# Minibinder mutations against a DUF982 domain-containing protein

The target was a DUF982 domain-containing protein from Phyllobacteriaceae.

Target sequence: MRERIVSAAIQYQGVTISLPLPARHAQVLHCAEQFLPEQALPTVCQGFLTSEGRFVNRVQARQIAFVAGQEPKTTGNERDLFSEDLW

Starting binder: QSILFIFIDAKYLNSKIEELLERIIEAAENSGIDRIIIIFPLSKGASEEDLEKIRKILEKAEELIKKKKIELKYRLYYGRSFEEIQKKV

In silico complex, binder last:
């Protein structure tokens, strides 16, 4: 069974925050702005949750999506995955 | 769109986790979130120390949620299909 990209997420100090599909990173970040210290926001890692429940960054996520056959549609970025690429 | 997912790895915890939880729960009430799902990934196994940390975190979360309009749920996640967990909430 192939691991695949499931949802947009961010990670801060070992804690991963996500919202249900079809939320994108803008919504996840807007949610996190309500409870993270302002100085923490530049340090969050934006990425994705996978079907195995692990957090991966945008570069890892692009490779996972490609291998799983989740062809990114288009943001023009060849290195990073964006949630707009998948939903 | 009232659900917040929080993943907490019991193998990487410090005293700041309780402070973060307090901020999240207070902000969630003000933001119209009515359900928080805390997920503890344990696919690499759980020691008794890990389970005791989880118990303390949940005890704190239940205390913080008391008398708030937020449903708190948790799940010990031993792995296989996280996607199913997201769809059921």
């Amino acid at each position: 069974m192939r691991e695949r990209i499931v949802s947009a997420a961010i990670q801060y100090q070992g804690v991963t925050i996500s919202l249900p599909l079809p939320a994108r990173h803008a919504q996840v970040l807007h949610c996190a702005e309500q409870f993270l210290p302002e100085q923490a926001l530049p340090t969050v890692c934006q990425g994705f949750l996978t079907s195995e429940g692990r957090f991966v960054n945008r570069v890892q996520a692009r490779q996972i999506a490609f291998v799983a056959g989740q062809e990114p549609k288009t943001t023009g970025n060849e290195r990073d995955l964006f949630s707009e690429d998948l939903w | 769109q009232s659900i917040l997912f929080i993943f907490i790895d019991a193998k990487y915890l410090n005293s700041k986790i309780e402070e973060l939880l307090e901020r999240i729960i207070e902000a969630a009430e003000n933001s119209g979130i009515d359900r928080i799902i805390i997920i503890f990934p344990l696919s690499k196994g759980a020691s008794e120390e890990d389970l005791e940390k989880i118990r303390k975190i949940l005890e704190k979360a239940e205390e913080l949620i008391k008398k708030k309009k937020i449903e708190l749920k948790y799940r010990l996640y031993y792995g296989r299909s996280f996607e199913e967990i997201q769809k059921k909430v």

All structures and binding outcomes here are model predictions, and experiments might show something different.

## F7Y/I24L

F7Y/I24L scored below the starting design, which remained the parent. On the binder's first strand, Tyr7 kept Phe7's backbone hydrogen bond to target Thr16 and its packing against Thr16 and Leu49, so the added hydroxyl found no new partner. In the first helix, Leu24 touched target Phe35, as Ile24 had, and also target Ile17. Binder Ile6 and Tyr77 lost their contacts, but neither mutation could be blamed alone.

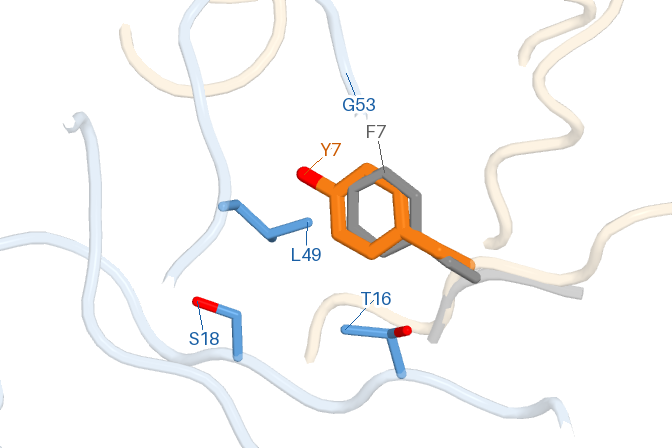
F7Y, with the old side chain in gray, the new one in orange, and target Thr16, Ser18, Leu49 and Gly53 in blue. In every panel, a dashed line is a polar contact in that particular model; the text goes by what most predictions agree on, which may be fewer bonds.

## L20R/F82M

The L20R/F82M variant scored below the parent. In the first helix, Arg20 exchanged leucine's packing on target Val15 for hydrogen bonds and packing with Gln13. In the third helix, Met82 kept the backbone bond to target Ser51 but lost phenylalanine's contact with Leu49. The new polar contacts may not have repaid the lost hydrophobic ones.

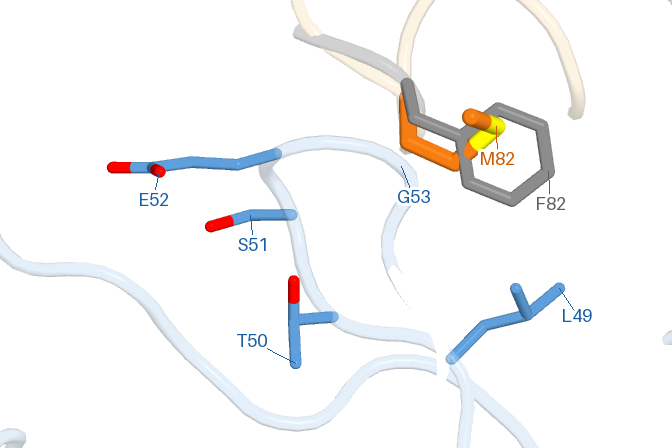
F82M beside target Leu49, Thr50, Ser51, Glu52 and Gly53.

## F7I/I24T

With F7I/I24T, the design scored below the parent. Both positions kept their partners: target Thr16 and Leu49 for binder Ile7, and target Phe35 for binder Thr24. Threonine's hydroxyl may have suited that aromatic surface poorly, but the contacts themselves did not explain the drop.

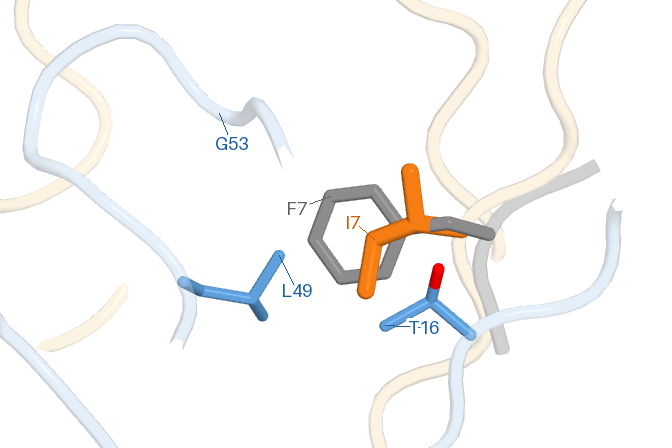
F7I with target Thr16, Leu49 and Gly53.

## L4H/I24L

L4H/I24L scored far below the parent. The complex could not be modelled reliably, leaving no new contacts to read. In the parent, first-strand Leu4 had only grazed target Ile17, Ser18, Leu19 and Cys31, while binder Ile24 rested on target Phe35. Since I24L had appeared in a milder loss, suspicion fell on the histidine.

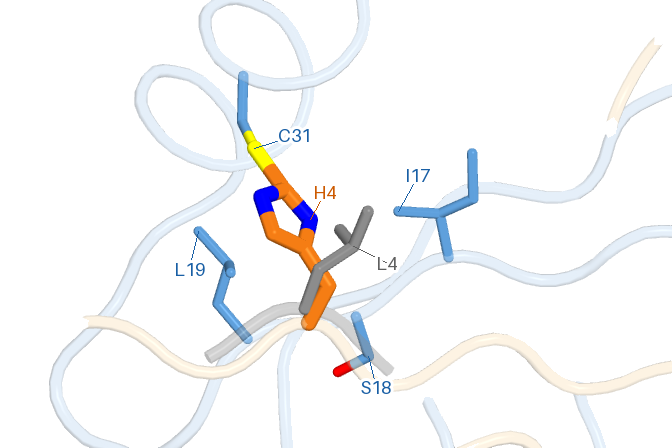
L4H near target Ile17, Ser18, Leu19 and Cys31.

## F7V

F7V scored far above the parent and replaced it. Val7 preserved the backbone bond to target Thr16 and the packing on Thr16 and Leu49. Elsewhere, binder Ile17 gained target Gly14 and Val15, and binder Ser31 reached target Gln34, while binder Ile6 and Ala27 gave up some packing. A compact, strand-favoring side chain may have let the first helix settle differently. The similar isoleucine had been tried only alongside I24T, which could have masked a benefit.

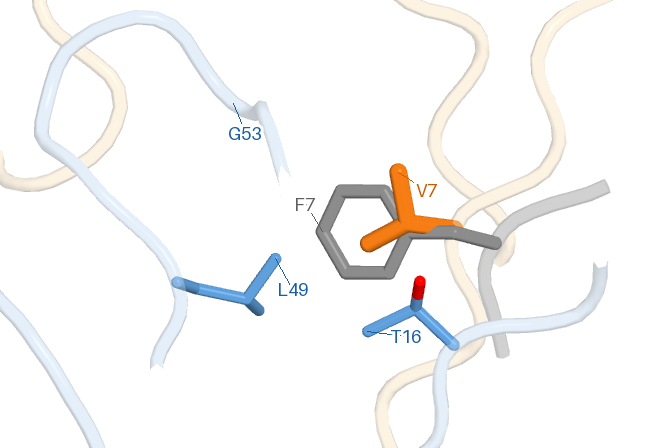
F7V beside target Thr16, Leu49 and Gly53.

## I24M/E83D

I24M/E83D scored below the new parent. Met24 added target Ile17 to the existing Phe35 contact, and third-helix Asp83 retained glutamate's salt bridge to target Arg4 and packing on Val6. The recently gained contacts with target Gly14 and between binder Ser31 and target Gln34 disappeared, suggesting a less favorable seating of the first helix.

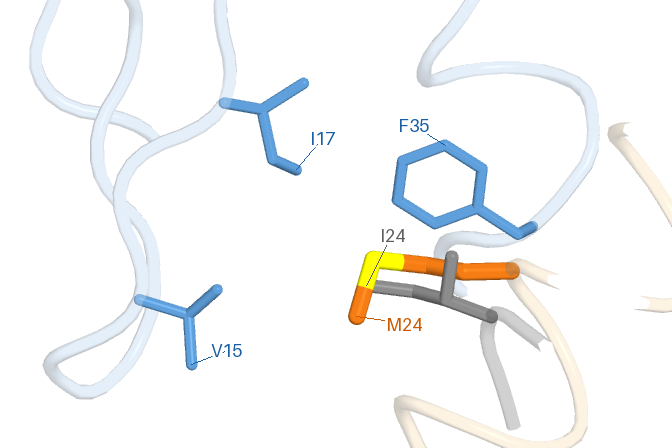
I24M among target Val15, Ile17 and Phe35.

## L4M/I24V

The variant carrying L4M/I24V scored below the parent. Met4 packed against target Ile17 and Cys31, which leucine had only brushed, and Val24 touched target Ile17 as well as Phe35. Again, binder Ile17 lost target Gly14 and binder Ser31 lost target Gln34. Extra packing in one place apparently did not offset changes along the helix.

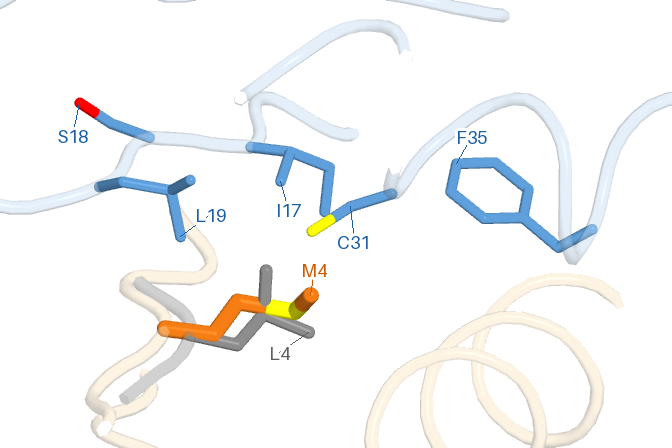
L4M with target Ile17, Ser18, Leu19, Cys31 and Phe35.

## L20R/I24Y

Together, L20R/I24Y scored far below the parent. Arg20 stayed against target Val15 and hydrogen-bonded to the backbone of Tyr12 and Gln13, while Tyr24 added target Val15 to its Phe35 contact. Binder Ile17 and Ser31 lost the same contacts as before. A charge and a bulky ring probably fitted this hydrophobic helix face poorly.

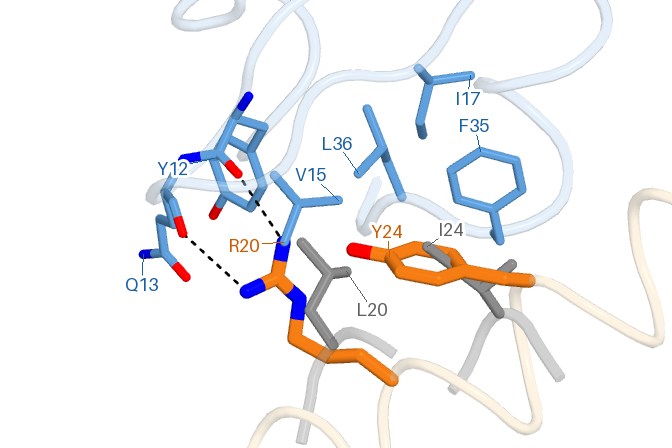
L20R/I24Y with target Tyr12, Gln13, Val15, Ile17, Phe35 and Leu36.

## L4H

On its own, L4H scored far below the parent. Once more, no dependable binding arrangement emerged, so histidine was enough to disrupt the prediction without I24L. Although Leu4 had made only glancing contact, a rigid polar ring may have been hard to accommodate near target Ile17, Leu19 and Cys31, or within the binder's own fold.

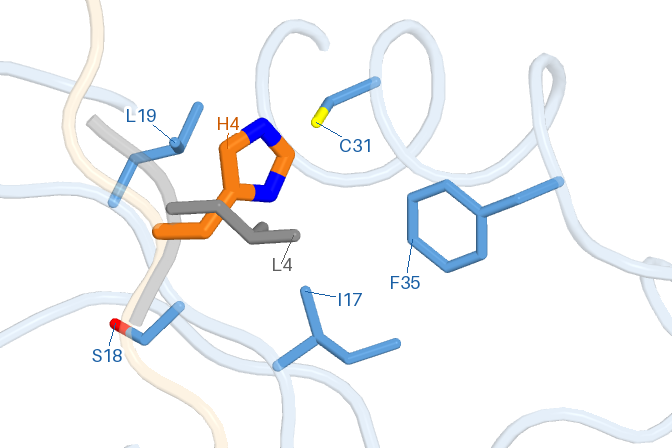
L4H beside target Ile17, Ser18, Leu19, Cys31 and Phe35.

## K44R

K44R scored above the parent and was carried forward. Neither lysine nor arginine at this binder loop position held a stable contact with the target. The positive charge was conserved, and the contacts offered no explanation for the gain.

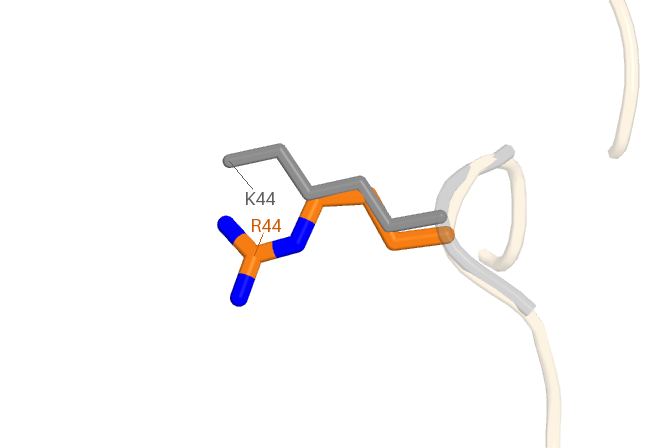
K44R, with no target residue close enough to be drawn.

## Y77H/R80N

The Y77H/R80N variant scored above the parent and took its place. On the third strand, His77 kept tyrosine's hydrogen bond to the target Ser51 backbone and its packing on Glu52. Binder loop residue Arg80 had only skimmed the target, whereas Asn80 hydrogen-bonded to the backbone of target Met1 and Arg2, to Ser51 and, through its own backbone, to Arg4.

Binder Arg44 also gained salt bridges to target Glu3 and Glu52, despite approaching the like-charged Arg54. The short amide's polar network was a plausible source of the gain, though neither mutation was tested alone.

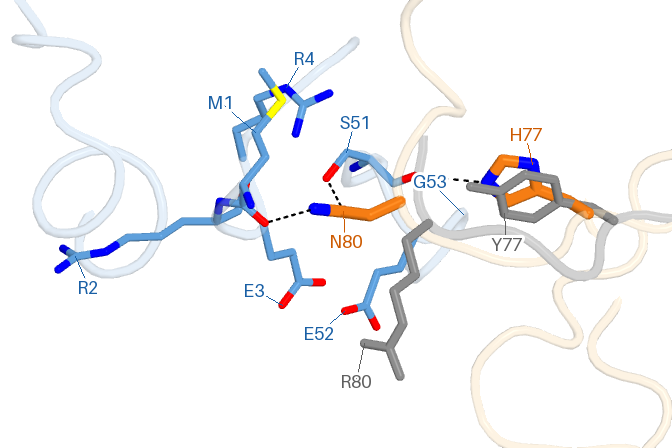
Y77H/R80N with target Met1, Arg2, Glu3, Arg4, Ser51, Glu52 and Gly53.

## R23K/S31T

R23K/S31T scored about level with the parent and was not kept. In the first helix, Lys23 lost arginine's hydrogen bond to the target Phe35 backbone and its packing on Pro37. Thr31 still touched target Gln34 but lacked serine's hydrogen bond. These bonds seemed to contribute little, perhaps because water could replace them.

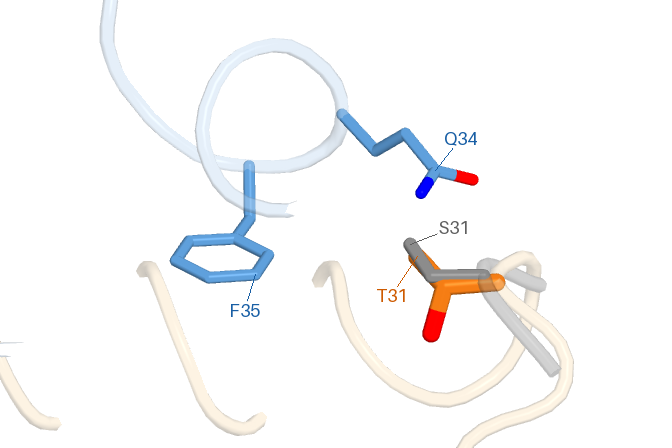
S31T next to target Gln34 and Phe35.

## A27R/F82L

A27R/F82L scored above the parent, and both mutations were retained. First-helix Arg27 lay against target Phe35, as alanine had. Leu82 kept the backbone bond and packing with target Ser51 but shed phenylalanine's contacts with Val6, Leu49 and Gly53. The contacts did not account for the improvement, and the two effects could not be separated.

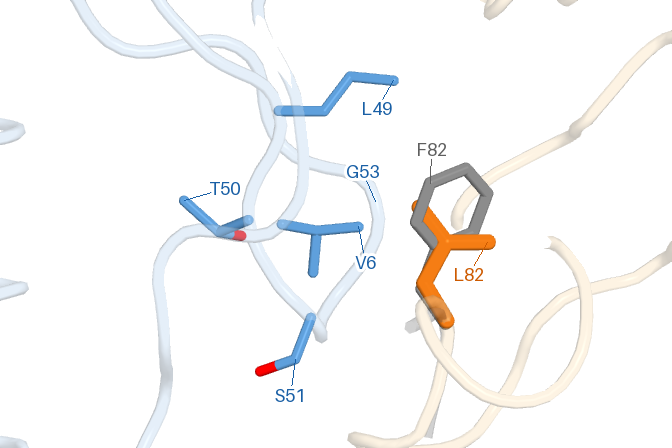
F82L among target Val6, Leu49, Thr50, Ser51 and Gly53.

## I3M/L82T

With I3M/L82T, the binder scored below the parent. First-strand Met3 covered target Pro20 as isoleucine had. Thr82, however, lost the backbone bond to target Ser51 and scarcely reached the surface, while binder Asn80 lost its bonds to target Met1, Arg2 and Arg4. A short, beta-branched residue may have unsettled the third helix and the preceding loop.

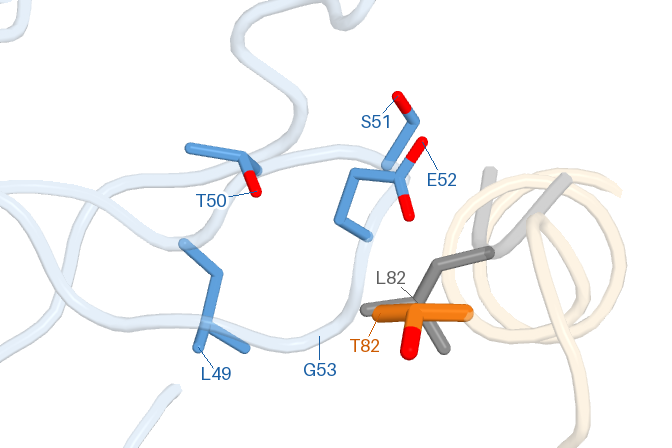
L82T near target Leu49, Thr50, Ser51, Glu52 and Gly53.

## R23K/L82M

The R23K/L82M pair scored below the parent. Lys23 lost the hydrogen bond to target Phe35, while Met82 kept target Ser51 and added Gly53. Binder Val7, Ile17 and His77 lost packing on target Thr16, Val15 and Glu52, respectively. Because R23K had been tolerated alongside S31T, methionine was the likelier cause.

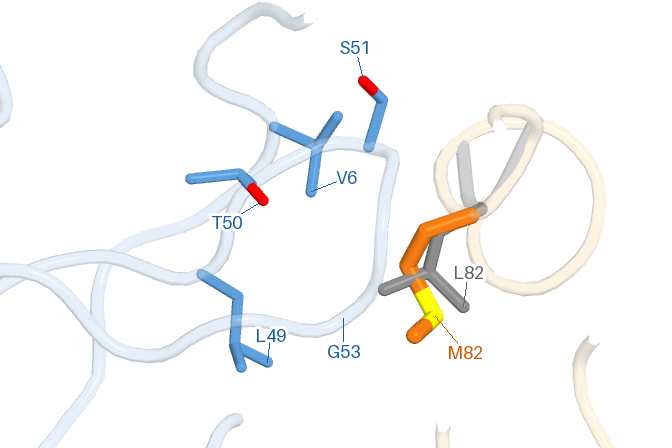
L82M with target Val6, Leu49, Thr50, Ser51 and Gly53.

## I3L/F5Y

I3L/F5Y scored roughly even with the parent, which stayed in place. Leu3 maintained the contact with target Pro20. On the same strand, Tyr5 reproduced phenylalanine's backbone bond to target Ser18 and its packing on Ser18, Leu19 and Pro20. These conservative exchanges appeared to preserve what the site needed.

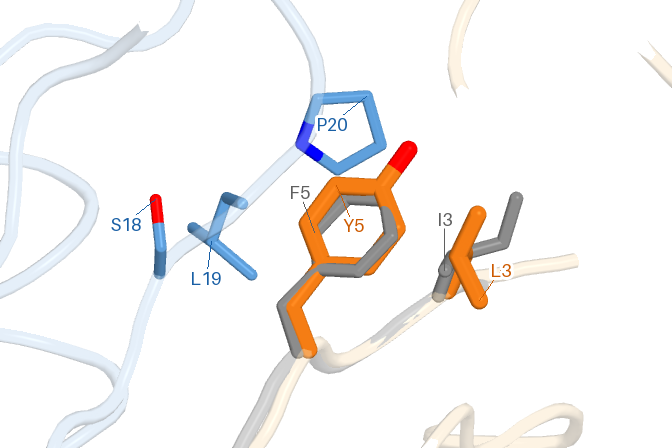
I3L/F5Y beside target Ser18, Leu19 and Pro20.

## S81N/Q86M

S81N/Q86M scored above the parent and was adopted. Loop residue Asn81 kept serine's backbone bond to target Ser51. In the third helix, Met86 gave up glutamine's hydrogen bond to target Ser7 and lay loosely near Val6, Ser7, Ser18 and Leu19. Methionine may have suited those partly hydrophobic surroundings, but no firm new contact explained the gain or singled out either mutation.

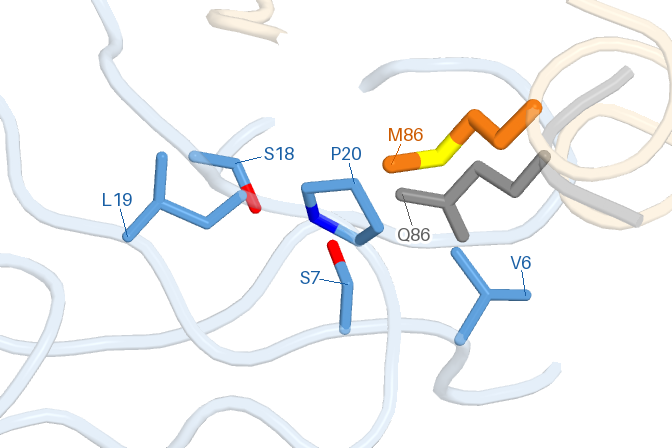
Q86M near target Val6, Ser7, Ser18, Leu19 and Pro20.

## L4T

L4T scored about the same as the parent and was set aside. Leu4 had by now come to rest against target Phe35. Thr4 touched target Leu19 instead, and binder Ile3 lost target Pro20. Tolerance of this small, strand-favoring residue suggested that histidine's problem had involved shape or size more than polarity alone.

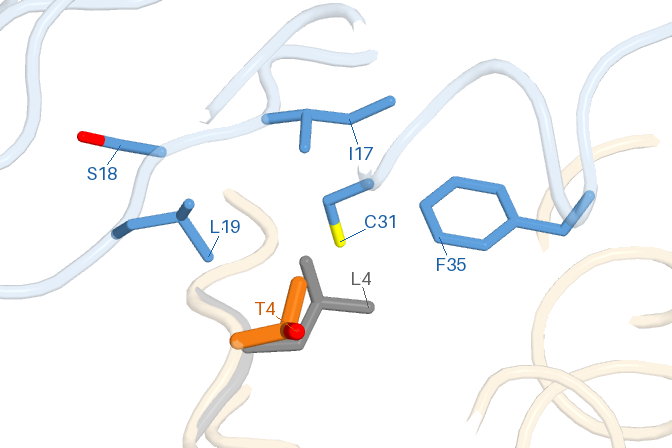
L4T with target Ile17, Ser18, Leu19, Cys31 and Phe35.

## Final design: F7V/A27R/K44R/Y77H/R80N/S81N/F82L/Q86M

The best design scored far above the start, and its interface was predicted with confidence.

Final binder: QSILFIVIDAKYLNSKIEELLERIIERAENSGIDRIIIIFPLSRGASEEDLEKIRKILEKAEELIKKKKIELKYRLHYGNNLEEIMKKV

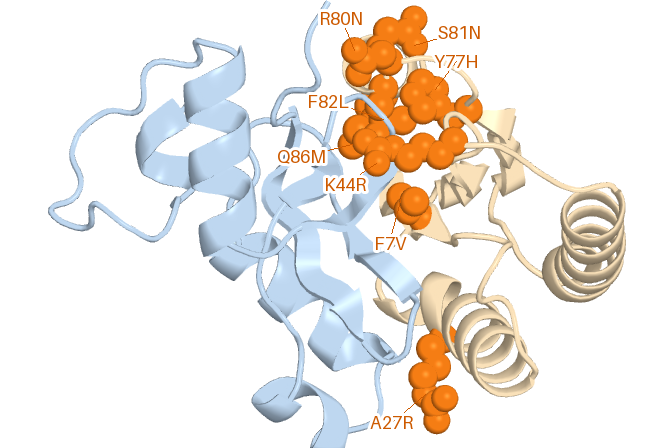
The final complex, with the target in pale blue, the binder in pale orange and the side chains that differ from the start as orange spheres.

## What the target wants from a binder

The predictions favored a first strand paired through the backbones of binder positions 5 and 7 with target Ser18 and Thr16. Valine at 7 gave the clearest single gain, while phenylalanine or tyrosine at 5 and isoleucine or leucine at 3 covered target Pro20. On the first helix, they favored aliphatic Ile17, Leu20 and Ile24 against the target's hydrophobic patch around Val15 and Phe35.

Around target Ser51, the preferred arrangement combined backbone bonds from binder positions 81 and 82 with leucine at 82, a short amide at 80 and a hydrogen-bonding ring at 77. Binder Arg44 faced target Glu3 and Glu52, and binder Glu83 paired with target Arg4. Of the retained mutations, only F7V and K44R were shown to help individually.

The predictions argued most directly against histidine at binder position 4. Arginine at 20, methionine or threonine at 82, and every tested replacement of Ile24 also scored below their parents, though always alongside another mutation.